Interviewer: The target is the CRISPR type III-B/RAMP module-associated protein Cmr5: MTKTNLDKVAQDHARKMLDVSDKETLERLVTKALGVLQNQGVYAMMLFLFSRSSKEKEIAPVIRNSLYDALKRLVNFKNETIVDSPKEALEFYSQKVVENLDTLLLVRDLYEQTLIYARFHAKAAKEEQSGSTEEAA

The starting nanobody, numbered sequentially along its chain, is: QVQLQESGGGLVQPGGSLRLSCAASGFSVRHFDMSWVRQAPGEGREWVSTISFVEGETYYADSVKGRFTIARDNVKNTLYLLMDSLKSDDTAVYYCARAGSPEGDYEYWGQGTQVTVSS

A model of the two together, with the target as the first chain:
């Protein structure tokens, strides 16, 4: 996969994440997930995203599933079966991602870029929602 | 909050066609595995088809493969089942469901729509 293809995959899946009604919660959760990814890595971020409650519980799977879909664009993962459950997903990351350094770095780059784009889009959309609310009133 | 509402069922002759719809609210269908499940009178539930949150991935039970097509419209937030070459064995109530984790099976279900294939 070229660097251009990786960036396009990140852009497309960041936009996919934004298809939620609660963009404020999305922006906050994406920001937290990005921090965990950058400081602790992919496995830790996925564990974090399985531990959410309250408003974040409905948004966390949106982030996880959008990242899984982005991952499936990579040749090495095209044929992998990915199930969004704590046991199955965390085993997948432990066995198929973390174990190989080149794979780990590639997935980290993809997920980081996707989350960076998603955060920017969510921030812009949150500002638009505030303006729209005032106009509707 | 989360709601699923099926429609489009009815009575058709063998060999006929129907399109079922499932209108979703409270979430965006593109983010989840969405399934059709059917239940014939006196039978257990039978999985029919799933469209994945993974773009481009669809799955079908052997009994419907080549005859049924699952699709979704992300703008309308609606799941579809296009049924062709219907047989009497396809007679059932068809449910739309949002798949959860394997441990959670299906978190949300619609009320179902009746499909009857009869000469």
């Amino acid at each position: 996969m070229t660097k251009t293809n990786l960036d396009k995959v990140a852009q497309d899946h960041a936009r996919k994440m934004l298809d939620v009604s609660d963009k404020e919660t999305l922006e906050r959760l994406v920001t937290k997930a990005l921090g965990v990814l950058q400081n602790q890595g992919v496995y830790a971020m996925m564990l974090f995203l399985f531990s959410r409650s309250s408003k974040e519980k409905e948004i966390a799977p949106v982030i996880r599933n959008s990242l899984y879909d982005a991952l499936k664009r990579l040749v090495n993962f095209k044929n992998e079966t990915i199930v969004d459950s704590p046991k199955e997903a965390l085993e997948f990351y432990s066995q198929k991602v973390v174990e190989n350094l080149d794979t780990l770095l590639l997935v980290r780059d993809l997920y980081e870029q996707t989350l960076i784009y998603a955060r920017f889009h969510a921030k812009a959309a949150k500002e638009e929602q505030s303006g729209s609310t005032e106009e509707a009133a | 909050q989360v709601q699923l509402q099926e429609s489009g069922g009815g009575l058709v002759q063998p060999g006929g066609s129907l399109r079922l719809s499932c209108a979703a609210s409270g979430f965006s269908v593109r983010h989840f595995d969405m399934s059709w499940v059917r239940q014939a009178p006196g039978e257990g539930r039978e999985w029919v088809s799933t469209i994945s949150f993974v773009e481009g991935e669809t799955y079908y039970a052997d009994s419907v493969k080549g005859r049924f097509t699952i699709a979704r419209d992300n703008v309308k937030n609606t799941l579809y089942l296009l049924m062709d070459s219907l047989k009497s064995d396809d007679t059932a109530v068809y449910y739309c469901a949002r798949a959860g984790s394997p441990e959670g099976d299906y978190e949300y279900w619609g009320q179902g729509t009746q499909v009857t294939v009869s000469s």

Every structure and change in binding discussed here is a computational prediction, not an observation.

After V54->M in the binder's CDR2, how well does it bind?

Designer: Probably far less well. V54 rests against the target's K72, and methionine reaches both K72 and D69, so the contacts don't explain the drop. The starting design remains the template, the best design so far, on which each mutant is built.

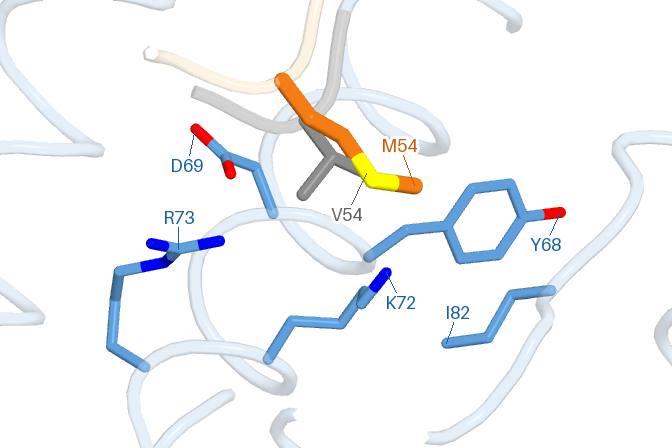
V54->M near target residues D69 and K72, with the old side chain gray, the new one orange and the target's residues blue. In every panel, a dashed line is a polar contact in that particular model; the description keeps to bonds found in a majority of the models.

Interviewer: Is binding preserved with G100->L in CDR3?

Designer: Preserved and improved, by prediction. Glycine has no steady contact, whereas leucine lies against the target's D84 and their backbones form a hydrogen bond. Elsewhere, the binder's F53 gains contact with target D69, binder S101 replaces P102 against target V83, and binder S28 loses a hydrogen bond to target D19. Leucine may steady a flexible loop while adding contact surface. This mutant becomes the template.

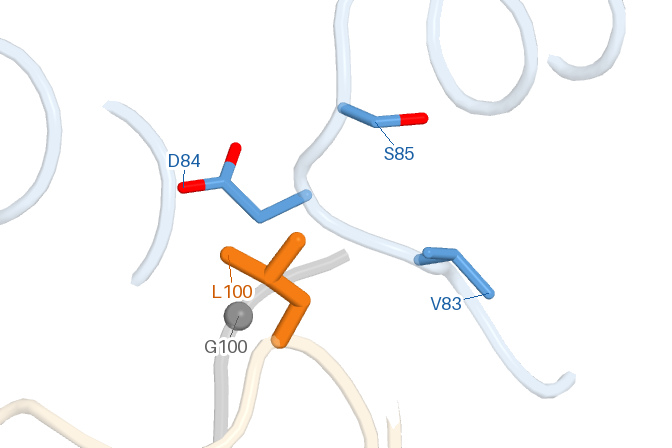
G100->L beside target V83, D84 and S85, with the old binder laid onto the new pose.

Interviewer: Sort L100->I into one of three bins: stronger binder, weaker binder, or no change.

Designer: A much weaker binder, as modelled. Isoleucine trades the contacts with target D84 for R73 and K78, with a hydrogen bond from its backbone to R73. The contacts just gained by binder F53 and S101 also go. Isoleucine branches closer to the backbone, which may disfavor the loop shape that leucine allows.

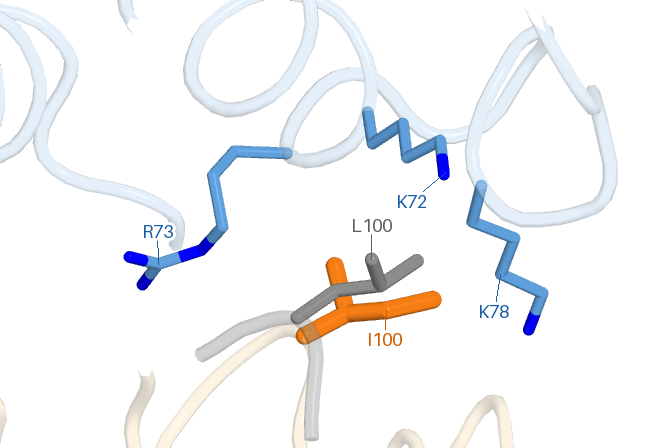
L100->I near target K72, R73 and K78, with the old binder laid onto the new pose.

Interviewer: True or false: R30->N in CDR1 would outperform the template.

Designer: False, it is expected to fall far short. R30 lies along the target's K16, and with asparagine the binder has no reliable placement. Arginine's long side chain may supply packing that a short amide cannot.

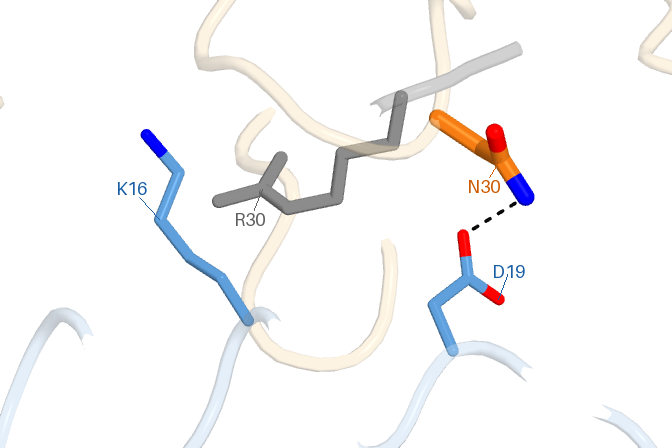
R30->N beside target K16 and D19.

Interviewer: How well does the binder do after P102->V in CDR3?

Designer: It probably binds far less well. Proline touches the target's T81, while valine finds no lasting partner. The binder shifts, and its L100 stops packing against target D84. Proline's ring restricts the backbone, so it may hold this loop in position.

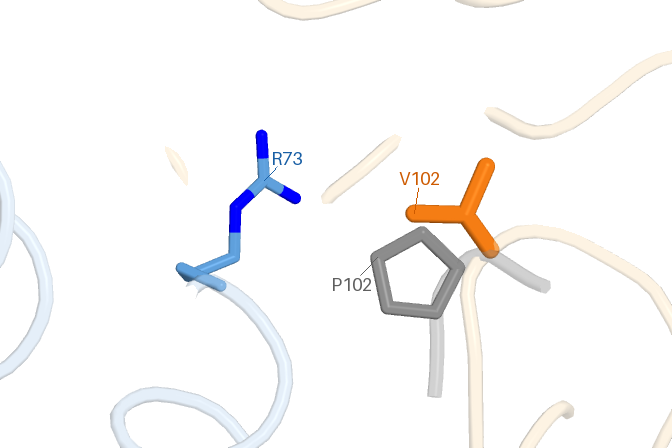
P102->V with target R73, the old binder laid onto the new pose.

Interviewer: Does binding survive F53->S in CDR2?

Designer: No, predicted binding is sharply reduced. F53 sits against the target's helical residues N65, Y68 and D69, and its backbone hydrogen-bonds to target K16. With serine, the binding arrangement is uncertain. A small hydroxyl group presumably cannot cover the surface that the ring does.

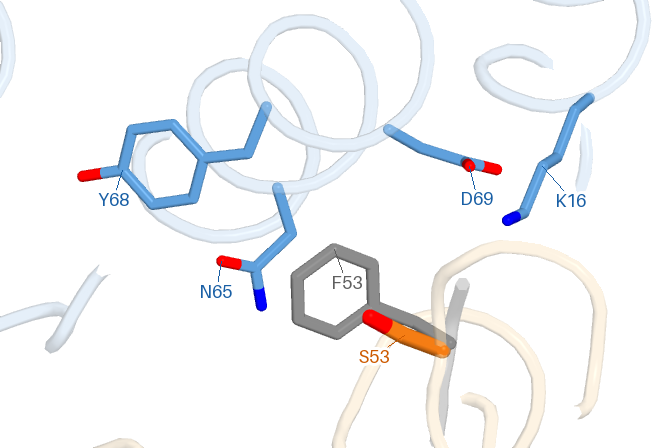
F53->S overlaid on the template's pose, with target K16, N65, Y68 and D69.

Interviewer: Stronger, weaker or no change for F32->S in CDR1?

Designer: Much weaker, by prediction. F32 covers the target's P61 and V62, a nonpolar patch on a helix, and the mutant cannot be placed with confidence. Serine is probably too small and polar for that patch.

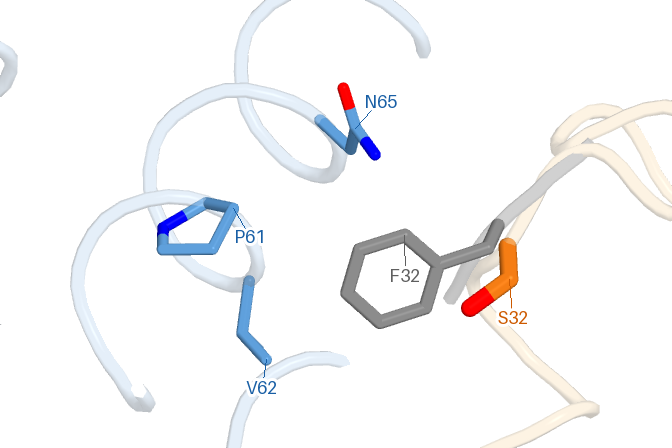
F32->S overlaid on the template's pose, with target P61, V62 and N65.

Interviewer: True or false: F53->I would beat the template.

Designer: False, its computed binding is far worse. The ring's fit against target N65, Y68 and D69 gives way to an uncertain complex. Isoleucine is hydrophobic too, which suggests that hydrophobicity alone is insufficient here.

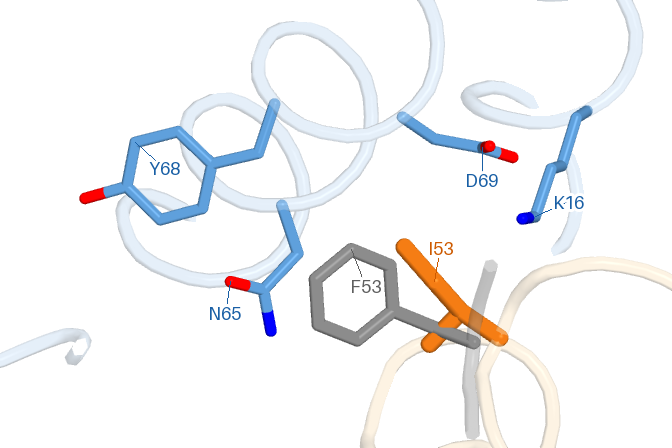
F53->I overlaid on the template's pose, with target K16, N65, Y68 and D69.

Interviewer: After D105->T in CDR3, how well does it bind?

Designer: Probably much less well. D105 only grazes the target's V83, yet threonine leaves the binder without a clear position. So slight a contact doesn't explain this; perhaps aspartate supports the loop's own shape.

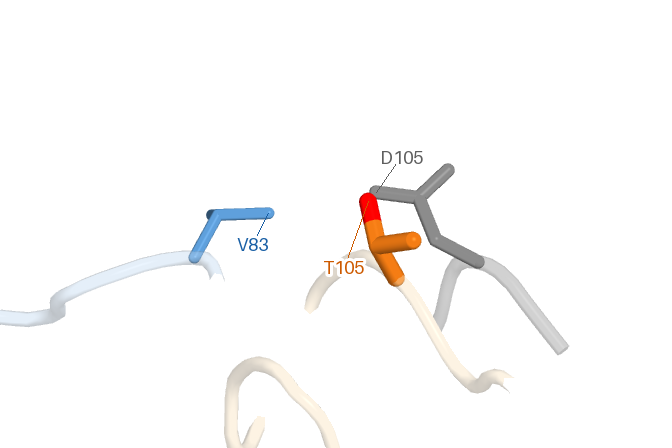
D105->T beside target V83.

Interviewer: Is binding preserved in the F32->M mutant?

Designer: No, it is predicted to fall steeply. No dependable arrangement replaces the ring's contact with target P61 and V62. Methionine is nonpolar but flexible, and may be a poor substitute for a rigid, flat face.

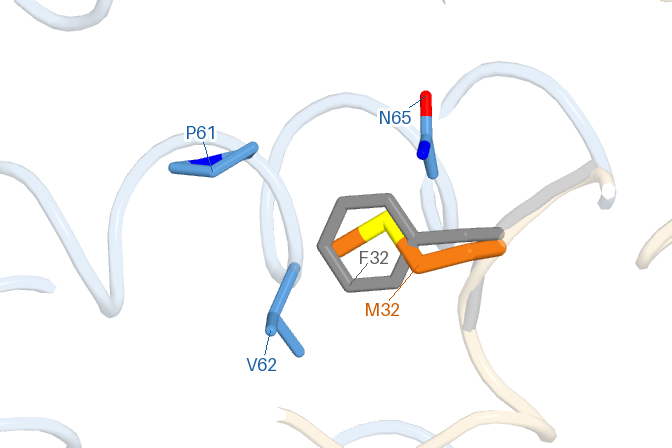
F32->M overlaid on the template's pose, with target P61, V62 and N65.

Interviewer: Which bin takes G56->D in CDR2: stronger, weaker or unchanged?

Designer: Weaker, by a wide predicted margin. G56 has no stable contact with the target and the mutant's placement is unresolved, so contacts offer no explanation. Glycine may permit a backbone turn that aspartate strains.

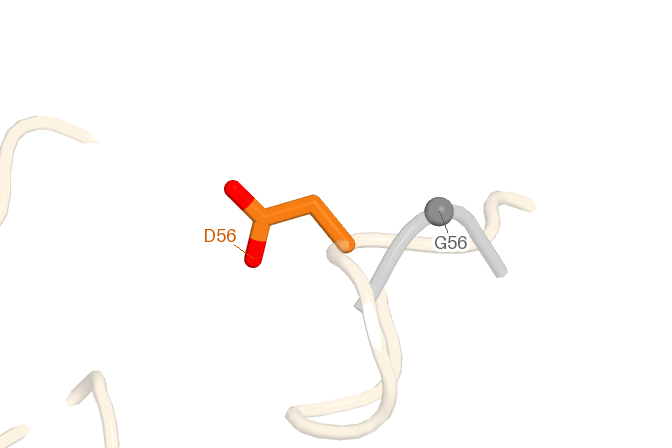
G56->D overlaid on the template's pose, with no target residue close enough to draw.

Interviewer: True or false: F32->L would bind better than the template.

Designer: False, it is expected to do far worse. Phenylalanine settles onto target P61 and V62, while the leucine mutant finds no convincing fit. Together with serine and methionine, this suggests that the ring's size and shape matter.

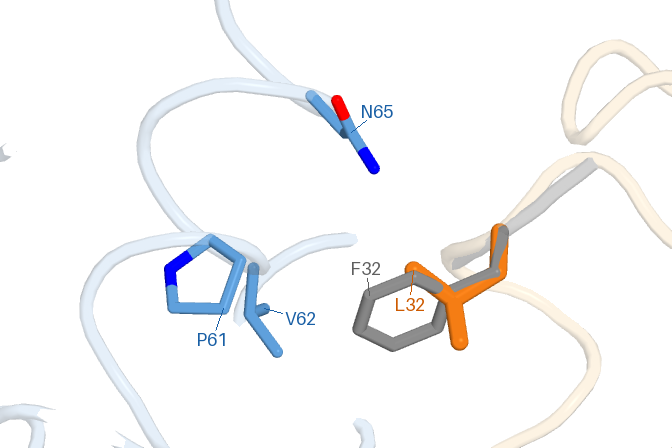
F32->L overlaid on the template's pose, with target P61, V62 and N65.

Interviewer: How well does it bind with F53->N?

Designer: Probably far less well. Asparagine could in principle hydrogen-bond with target N65 or D69, but no trustworthy complex emerges. Although those residues are polar, they seem better served by phenylalanine lying across them.

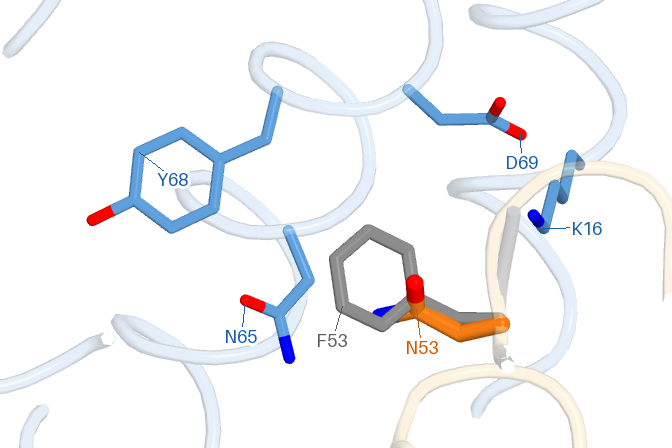
F53->N overlaid on the template's pose, with target K16, N65, Y68 and D69.

Interviewer: Does L100->K preserve binding?

Designer: No, modelled binding is greatly reduced. Leucine provides packing and a backbone hydrogen bond at target D84, whereas lysine leaves the binder's position in doubt. A nearby acid evidently doesn't guarantee a useful salt bridge, and leucine's shape may count for more.

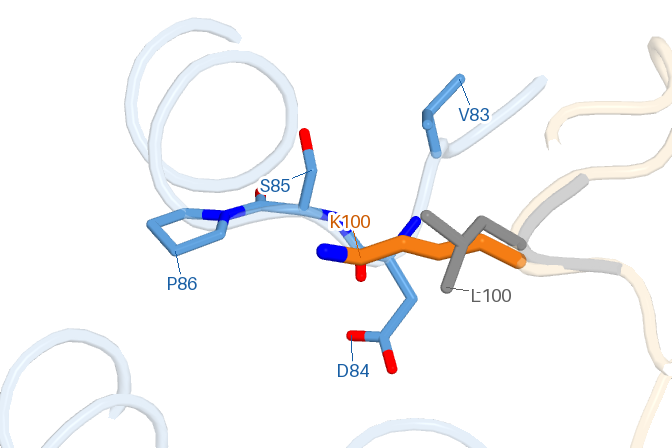
L100->K overlaid on the template's pose, with target V83, D84, S85 and P86.

Interviewer: Sort F53->W: stronger binder, weaker binder, or no change.

Designer: A far weaker binder, by prediction. Tryptophan is aromatic, yet it yields no reliable counterpart to phenylalanine's fit on target N65, Y68 and D69. Its double ring may be too bulky. With the smaller replacements also losing, the site appears closely matched to phenylalanine.

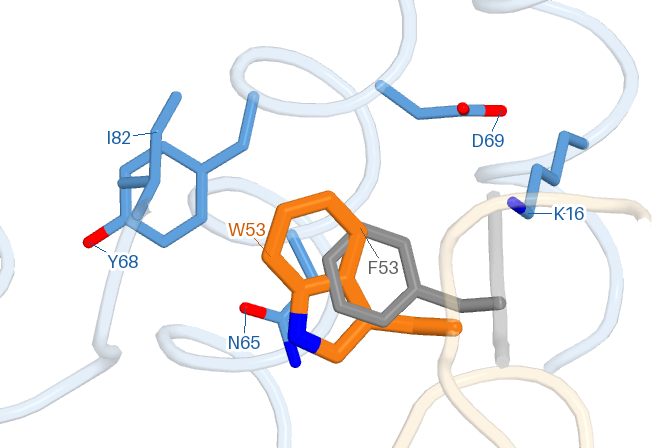
F53->W among target K16, N65, Y68, D69 and I82.

Interviewer: True or false: D33->F in CDR1 would outperform the template.

Designer: True, it is predicted to bind better. Aspartate makes no consistent contact, and phenylalanine just brushes the target's I82. That light touch hardly explains the gain alone. Removing a charge near a nonpolar residue may help, as may better packing within the binder. This mutant, which keeps L100, becomes the template.

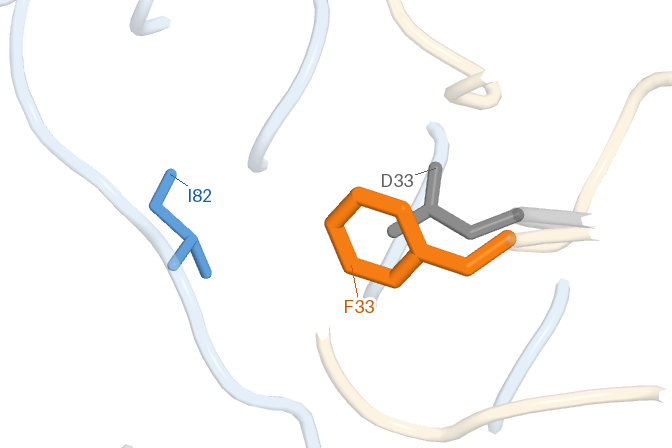
D33->F beside target I82.

Interviewer: After Y108->E in CDR3, how well does it bind?

Designer: Probably about as well as before. Tyrosine only skims the target's E58, and glutamate makes no persistent contact, so this position seems peripheral. The template keeps Y108.

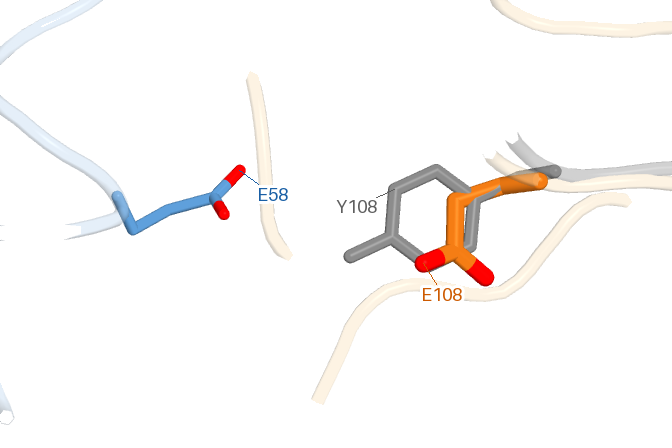
Y108->E near target E58.

Interviewer: Which design comes out best overall?

Designer: The one carrying the mutations G100->L and D33->F. It is predicted to bind far better than the start, with a confidently modelled interface: QVQLQESGGGLVQPGGSLRLSCAASGFSVRHFFMSWVRQAPGEGREWVSTISFVEGETYYADSVKGRFTIARDNVKNTLYLLMDSLKSDDTAVYYCARALSPEGDYEYWGQGTQVTVSS

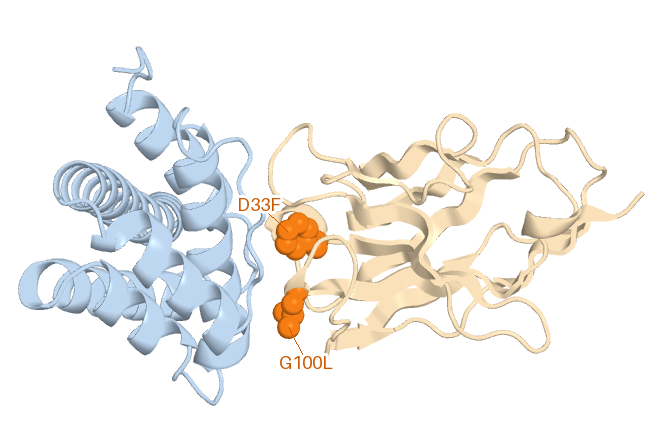
The whole final complex, with the target pale blue, the binder pale orange and the side chains from D33->F and G100->L as orange spheres.

Interviewer: What does this target want from a binder?

Designer: The predictions favor phenylalanines against its helical surface: binder F32 on target P61 and V62, and binder F53 across target N65, Y68 and D69. Beside them they favor compact V54 against target D69 and K72, and long R30 against target K16, with a salt bridge to target D19.

At the target's loop, they favor the binder's L100 pairing backbones with target D84, S101 on target V83 and P102 on target T81. Phenylalanine is preferred to aspartate at binder position 33, near target I82.

The modelled interface also uses binder H31 against target K16, M17 and V62, a hydrogen bond from binder S28 to the backbone of target D19, and salt bridges from binder E57 and R98 to target K72 and E58, respectively. No mutation here tests those binder positions.

The predictions argue against replacing F32 or F53, even with other hydrophobic residues, and against isoleucine or lysine at binder position 100. They also discourage treating little contact as freedom to mutate: the binder's Y108 tolerates glutamate, but G56->D and D105->T each carry a large predicted cost.